# Nanobody variants against a DUF1330 domain-containing protein

Target, a DUF1330 domain-containing protein: MIISCCVLFWAHPGLEADLSRYIDTVVDLEIEHGATVRYRGLTDATDDQPLEVHILEFPNEDMLSNFMGDERRVTMDPERQRVIAKIEIMQLTRQPVPAPRAPELPEPELPESELTR

Starting nanobody, numbered sequentially along the chain: EVQLVESGGGVVQPGRSLRLSCAASGFKFLLHAMHWVRQAPGKGLEWIGNIGLYGKTDYNPSLKSLVTISRDDSTNTLYLQMNSLRAEDTAIYYCARTPLFFNGPPGDLNYIDYWGKGTLVTVSS

Modelled complex:
């Protein structure tokens, strides 16, 4: 079962660039463990907003667990604590997006479609 | 097949310390926030605290100075260290799990999806 999540990262003040460099390394490791990073967004971090917002997926719990238990990720914990003020994780369930409405055709001066049918 | 098995309970003298353990199996332990909850005789459930991913802890403010929660993801074991025990700490102590990536109120017991069977701690002279 695919594990989809949104991850929010807050930086300690003044460490925004350091946070993003740390995240570059984490994303590489996530991808090595089979993750798909569907979106990685940077905010202006005003009003206590997170600095980075990610949407990512792991193919299953085993691969997510392998990433979380990877000694390289564990070794990076001091840097994580130094640069990240807060992390929030939300599991996502896919919600269908409605199909786009068909484009409206140019209106003829006469209703041609009714006459040809 | 999710199992949570508490151990380390027993009779202990007031003023002593005690460490409880919870052995977890049947799920990816490192992916879940884990909780300690207790129930004193004749009372309701009291949330003690939790420990989440990356080792972040939250505690019941009334117990924060008396308890420490830790986890060992290599052995799938949750720990509760209790210090300066008093007779009022006599209770059944439960290990509990919340769902994957749970991000709700830390002390809301309605979000717990699995409970251990509990271990009895009796603080008595």
């Amino acid at each position: 079962m695919i594990i989809s999540c949104c991850v929010l990262f807050w930086a300690h003040p003044g460490l925004e660039a350091d946070l993003s460099r740390y995240i570059d390394t984490v994303v590489d490791l996530e991808i090595e463990h089979g993750a798909t990073v569907r979106y990685r967004g940077l905010t202006d971090a005003t009003d206590d907003q997170p600095l980075e917002v990610h949407i990512l997926e792991f193919p299953n719990e085993d691969m997510l667990s392998n990433f979380m238990g990877d000694e390289r990720r564990v070794t990076m914990d001091p840097e994580r604590q130094r640069v990240i003020a807060k992390i929030e994780i939300m599991q996502l369930t896919r919600q269908p997006v409605p199909a786009p409405r068909a484009p409206e055709l140019p209106e003829p001066e006469l209703p041609e479609s009714e006459l040809t049918r | 097949e999710v199992q949570l098995v508490e151990s380390g309970g027993g009779v202990v003298q007031p003023g002593r310390s005690l460490r409880l353990s919870c052995a977890a199996s049947g799920f990816k332990f490192l992916l879940h926030a884990m909780h300690w909850v207790r129930q004193a005789p004749g009372k309701g459930l009291e949330w003690i605290g939790n420990i989440g991913l990356y080792g972040k802890t939250d505690y019941n403010p009334s117990l924060k100075s008396l308890v420490t929660i830790s986890r060992d993801d290599s052995t799938n074991t949750l720990y509760l260290q209790m210090n300066s025990l008093r007779a009022e700490d006599t209770a059944i102590y439960y290990c509990a799990r919340t769902p994957l990536f749970f991000n709700g109120p830390p002390g809301d017991l309605n979000y717990i999806d699995y409970w251990g069977k509990g271990t009895l701690v009796t603080v008595s002279s």

All structures and binding effects described here are computational predictions, not measurements.

## Trial 1: Phe101→Val

Phe101→Val, in the binder's CDR3, is predicted to leave binding essentially unchanged. Phenylalanine rests against target Leu64, Ile89 and Gln91, whereas valine reaches only Ile89. Meanwhile, binder Leu100 gains contact with target Glu61, and binder Asn103 forms a backbone-to-backbone hydrogen bond with target Ile89, which may offset the loss. The starting design remains the incumbent.

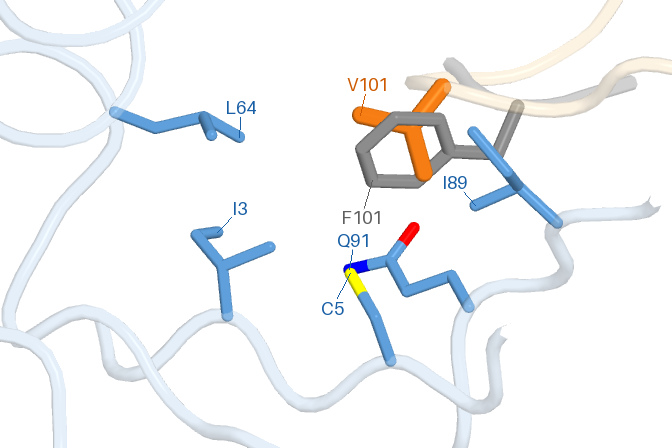
Phe101→Val, with the old side chain in gray, the new one in orange, and target residues including Leu64, Ile89 and Gln91 in blue. Each close-up shows one of several predicted models, with close polar atoms joined by dashes; some don't hold up in repeat predictions, and the text doesn't count them.

## Trial 2: Lys28→Asp

The CDR1 mutation Lys28→Asp is predicted to weaken binding. Lysine lies against Asp62 and Ser65 on a target helix and forms a salt bridge with Asp62. The aspartate variant cannot be placed reliably, so its contacts are unknown, but the charge reversal plausibly turns an attraction into a repulsion. The incumbent is unchanged.

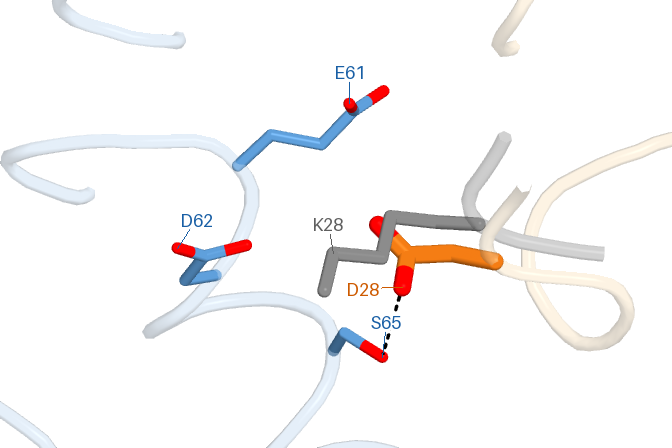
Lys28→Asp beside target Glu61, Asp62 and Ser65.

## Trial 3: Leu30→Asn

Leu30→Asn, also in CDR1, is expected to enhance affinity greatly. Leucine makes a hydrophobic contact with target Met68. Asparagine instead settles against target Ser65 and hydrogen-bonds to both its side chain and its backbone, while binder Phe101 gains contact with target Ile3. The short amide appears well matched to this polar spot on the helix. This variant becomes the incumbent.

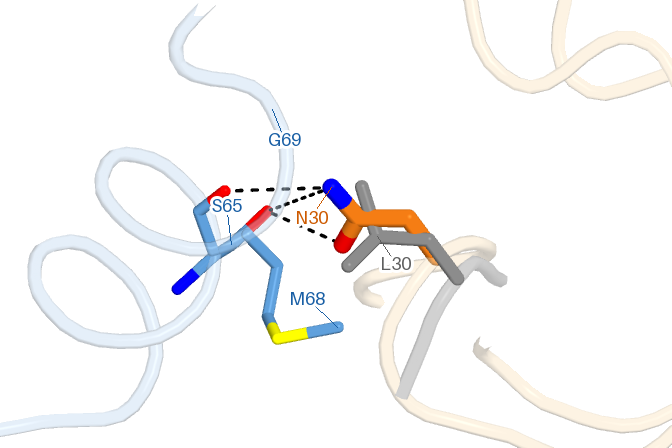
Leu30→Asn with target Ser65, Met68 and Gly69.

## Trial 4: Lys28→Asn

Lys28→Asn is predicted to strengthen binding. The salt bridge to target Asp62 gives way to hydrogen bonds with target Glu61, Asp62 and Ser65, and binder Phe101 loses its contact with target Ile3. A neutral amide can both donate and accept hydrogen bonds, which probably suits this cluster of carboxylates and a hydroxyl better than a long, flexible lysine does. Asn28 joins Asn30 in the incumbent.

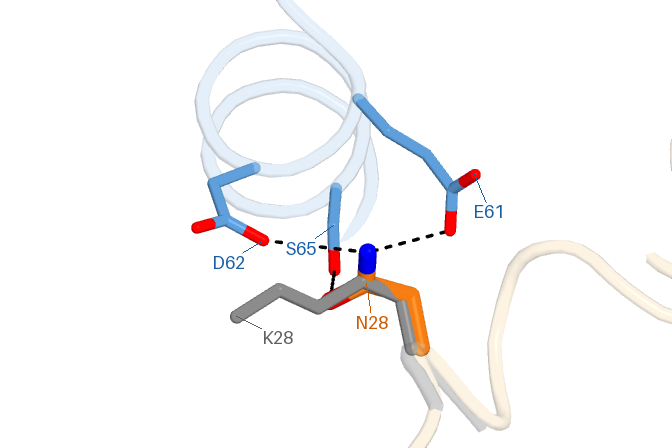
Lys28→Asn next to target Glu61, Asp62 and Ser65.

## Trial 5: Asn30→Tyr

The predicted effect of Asn30→Tyr is strongly negative. The mutation removes the amide that hydrogen-bonds to target Ser65, and no dependable binding arrangement emerges for the variant. A bulky ring may be unable to fit where asparagine sits, although there are no reliable contacts to confirm this. Asn30 is retained.

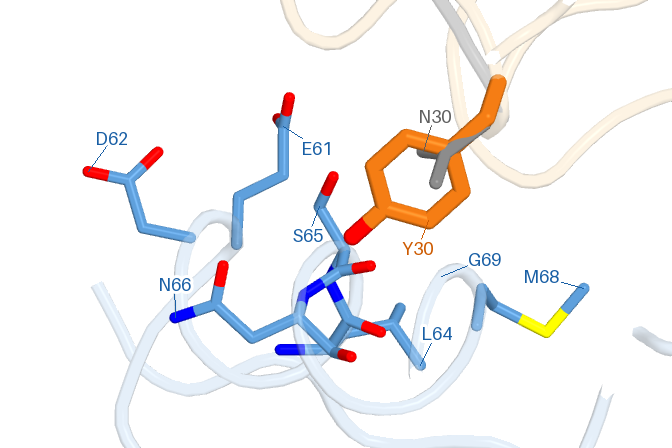
Asn30→Tyr, with the variant overlaid on the earlier design's pose, near target residues including Ser65, Asn66, Met68 and Gly69.

## Trial 6: Leu100→Ile

Leu100→Ile, in CDR3, is expected to make little difference to affinity. Leucine only grazes target Ile3, Glu61 and Gln91, while isoleucine sits more closely against Ile3. The position seems peripheral enough that either hydrophobic isomer serves. The incumbent keeps Leu100.

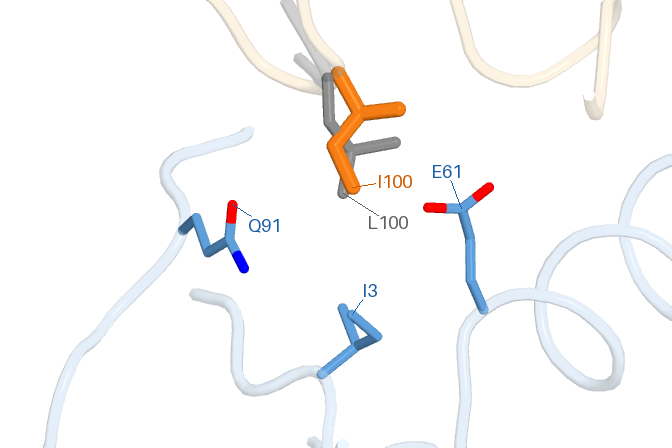
Leu100→Ile among target Ile3, Glu61 and Gln91.

## Trial 7: Asn30→Leu

Asn30→Leu, which restores the starting residue, is predicted to impair binding severely. Leucine returns to target Met68 and gives up the hydrogen bonds to target Ser65. Binder Asn28 also loses its own hydrogen bond to that serine, suggesting that Asn30 helps position the neighboring part of CDR1. The mutation is not kept.

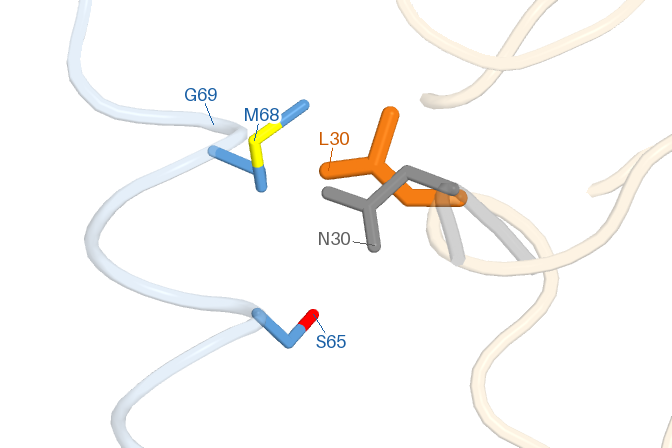
Asn30→Leu alongside target Ser65, Met68 and Gly69.

## Trial 8: Leu31→Tyr

In CDR1, Leu31→Tyr is expected to reduce affinity sharply. Leucine nestles among Glu61, Leu64, Ser65 and Met68 on one face of the target helix, whereas the tyrosine variant's placement is uncertain. A longer, rigid side chain with a polar tip probably fits poorly into that space. Leu31 stays.

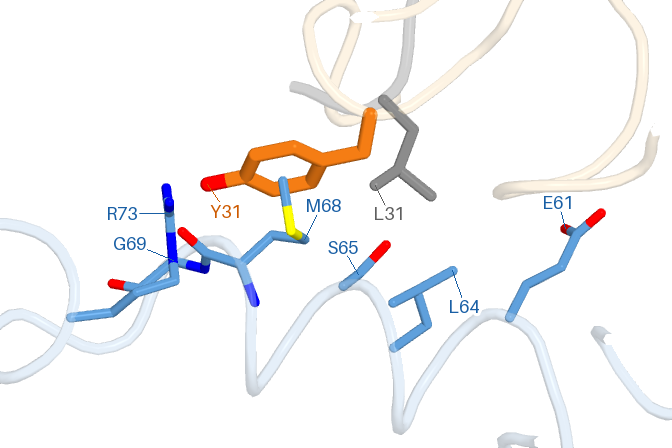
Leu31→Tyr with target residues including Glu61, Leu64, Ser65 and Met68.

## Trial 9: Phe101→Val

With Asn28 and Asn30 now in place, Phe101→Val again has a roughly neutral predicted effect. The ring contacts target Cys5, Leu64, Ile89 and Gln91. Valine keeps Ile89 and Gln91, and binder Leu100 moves into closer contact with target Ile3. The extra reach of the aromatic ring thus appears to bring little net benefit. The incumbent stands.

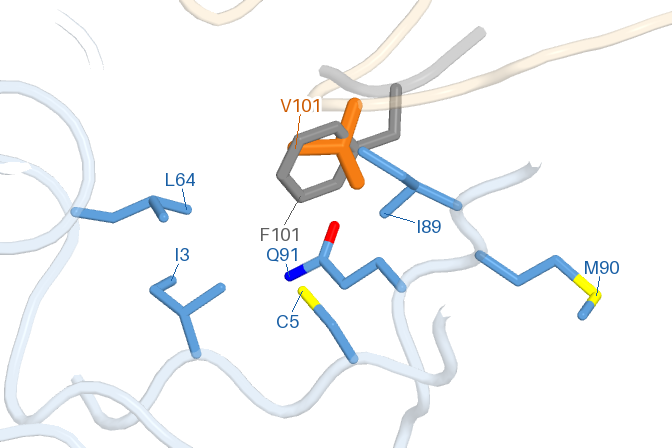
Phe101→Val near target residues including Cys5, Leu64, Ile89 and Gln91.

## Trial 10: Asn28→Leu

Asn28→Leu is predicted to weaken binding greatly. Leucine still lies against target Glu61, Asp62 and Ser65 but makes none of asparagine's hydrogen bonds to them, and binder Leu31 loses contact with target Met68. Since leucine and asparagine are broadly similar in shape, the likely cost is covering polar groups without offering them partners. Asn28 is retained.

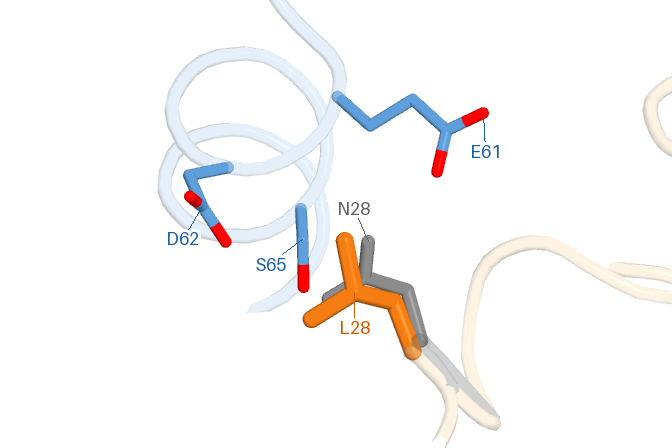
Asn28→Leu beside target Glu61, Asp62 and Ser65.

## Trial 11: Asn30→Gln

Asn30→Gln has a large negative predicted effect. Glutamine still hydrogen-bonds to the side chain and backbone of target Ser65, but it now leans on target Met68 instead of the serine. Binder Asn103 also gains a hydrogen bond to the backbone of target Ile89. These contacts do not explain so large a drop, though the extra methylene may add strain or flexibility. The incumbent keeps Asn30.

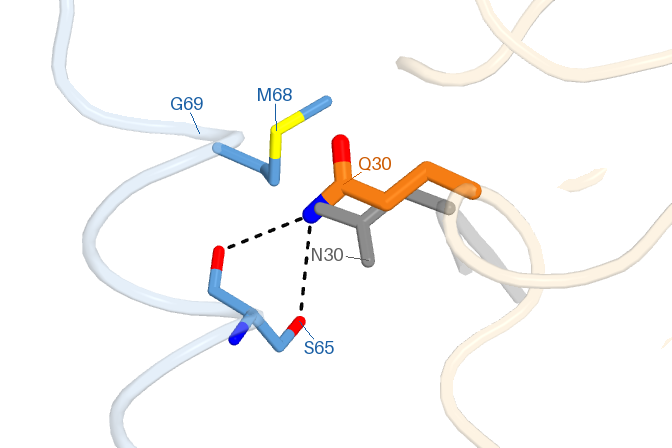
Asn30→Gln with target Ser65, Met68 and Gly69.

## Trial 12: Phe101→Leu

Phe101→Leu is predicted to improve binding. Leucine preserves the hydrophobic contacts with target Leu64 and Ile89 and gives up those with Cys5 and Gln91. Contacts alone do not account for the gain. Leucine may span the gap between the target's helix and strand more comfortably than the ring, while still reaching target Leu64, which valine misses. Leu101 is carried forward in the new incumbent.

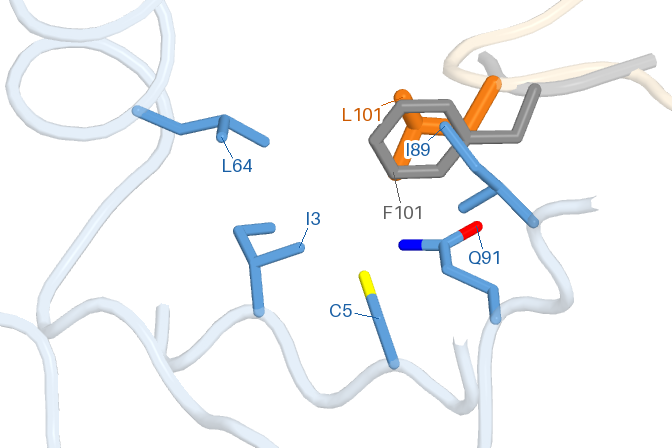
Phe101→Leu among target Ile3, Cys5, Leu64, Ile89 and Gln91.

## Trial 13: Leu31→Phe

Leu31→Phe is expected to reduce affinity greatly. Leucine fits against target Glu61, Leu64, Ser65 and Met68, but the phenylalanine variant yields no trustworthy model of the complex. Because it fares like tyrosine without carrying a hydroxyl, the bulk or flat shape of the ring is the likelier problem. The mutation is dropped.

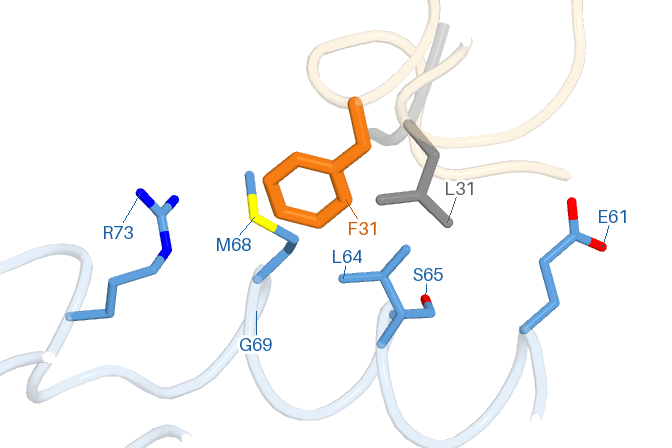
Leu31→Phe near target residues including Leu64, Ser65, Met68 and Arg73.

## Trial 14: Asn30→Ser

Asn30→Ser is predicted to impair binding severely. Serine makes only glancing contact with target Ser65 and Met68, and asparagine's hydrogen bonds to Ser65 disappear. Polarity alone seems insufficient here, as the hydroxyl probably sits too close to the binder's backbone to reach the same partners. Asn30 stays.

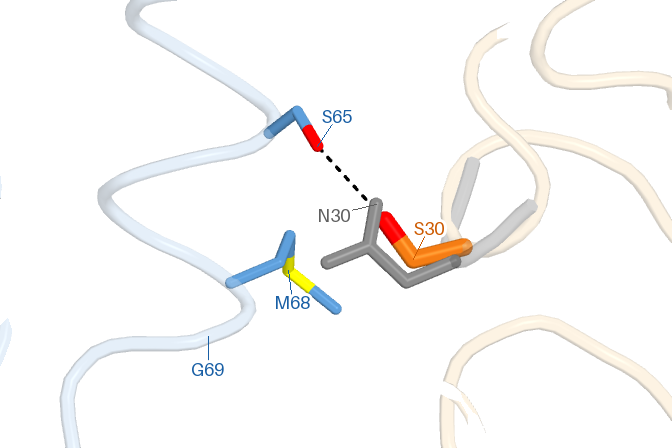
Asn30→Ser next to target Ser65, Met68 and Gly69.

## Trial 15: Asn28→Tyr

For Asn28→Tyr, the predicted effect is negative. Tyrosine lies across target Glu61, Asp62 and Ser65 and keeps a hydrogen bond to Asp62, but those to Glu61 and Ser65 are lost. Preserving part of the polar network may explain why the penalty is milder than with leucine. The incumbent is unchanged.

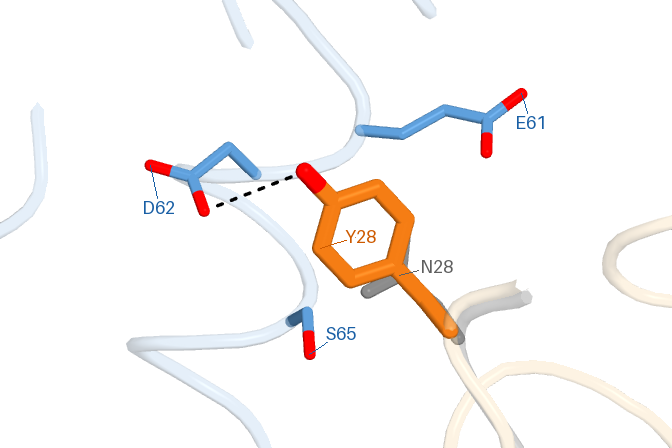
Asn28→Tyr alongside target Glu61, Asp62 and Ser65.

## Trial 16: Leu31→Asn

Leu31→Asn is predicted to weaken binding sharply. Leucine's partners include the nonpolar side chains of target Leu64 and Met68, and with asparagine the binder's position becomes uncertain. Excess bulk is an unlikely cause this time, so the result suggests that the site needs hydrophobic character as well as a suitable size. Leu31 is retained.

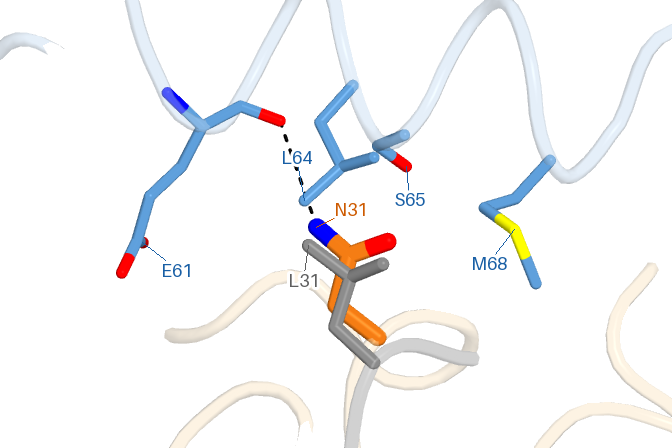
Leu31→Asn with target Glu61, Leu64, Ser65 and Met68.

## Trial 17: Tyr54→Gln

The CDR2 mutation Tyr54→Gln is expected to reduce affinity by a wide margin. Tyrosine rests against target Met68, Arg80, Ile87 and Ile89, and its backbone hydrogen-bonds to Arg80. Glutamine touches and hydrogen-bonds to Arg80 alone. That polar interaction apparently cannot replace the ring's coverage of the hydrophobic patch. The incumbent keeps Tyr54.

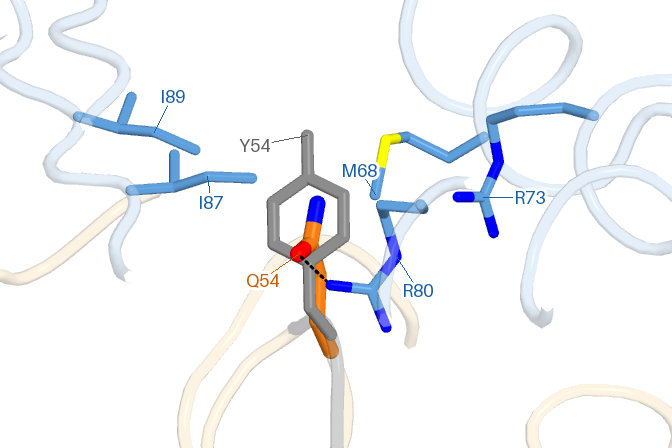
Tyr54→Gln among target Met68, Arg73, Arg80, Ile87 and Ile89.

## Trial 18: Asn30→Trp

The predicted effect of Asn30→Trp is strongly negative. Tryptophan gives up the hydrogen bonds to target Ser65 and lies farther along the helix, on target Met68 and Gly69. Binder Leu31 loses its contact with Met68, so the large ring may also disturb its neighbor's fit. The mutation is not kept.

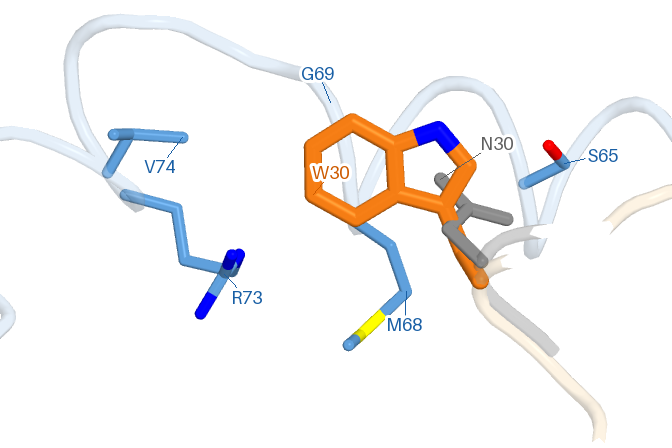
Asn30→Trp near target residues including Ser65, Met68 and Gly69.

## Final design

The highest-ranked variant is the incumbent from trial 12, which carries Lys28→Asn, Leu30→Asn and Phe101→Leu. It is predicted to bind far better than the starting nanobody, and its interface is modelled with confidence.

Final sequence: EVQLVESGGGVVQPGRSLRLSCAASGFNFNLHAMHWVRQAPGKGLEWIGNIGLYGKTDYNPSLKSLVTISRDDSTNTLYLQMNSLRAEDTAIYYCARTPLLFNGPPGDLNYIDYWGKGTLVTVSS

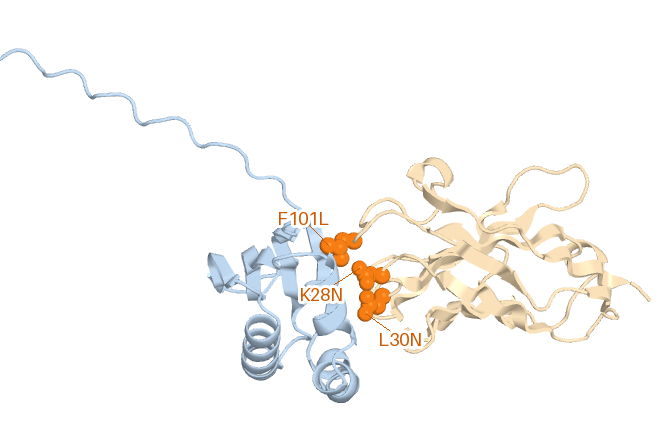
The whole final complex, with the target in pale blue, the binder in pale orange, and the side chains that differ from the start as orange spheres.

## What this target wants from a binder

Against the polar helix surface formed by target Glu61, Asp62 and Ser65, the predictions favor short, neutral amides in CDR1. Binder Asn28 hydrogen-bonds across this patch and outranks lysine, tyrosine and leucine, while aspartate ranks below lysine. Binder Asn30 engages both the side chain and the backbone of target Ser65. Its geometry appears critical, since even serine and glutamine rank far lower.

Against the adjoining hydrophobic surface, the predictions favor side chains of matching size and character. Binder Leu31 covers target Leu64 and Met68, and the ring of binder Tyr54 covers target Met68, Arg80, Ile87 and Ile89. CDR3 is more tolerant. At binder position 101, leucine links target Leu64 and Ile89 and is preferred, with phenylalanine and valine about equal to each other. At position 100, leucine and isoleucine perform alike.

The predictions argue against a negative charge or a purely nonpolar side chain at binder position 28, a longer, shorter or hydrophobic residue at 30, an aromatic ring or polar amide at 31, and exchanging the ring at 54 for a flexible amide.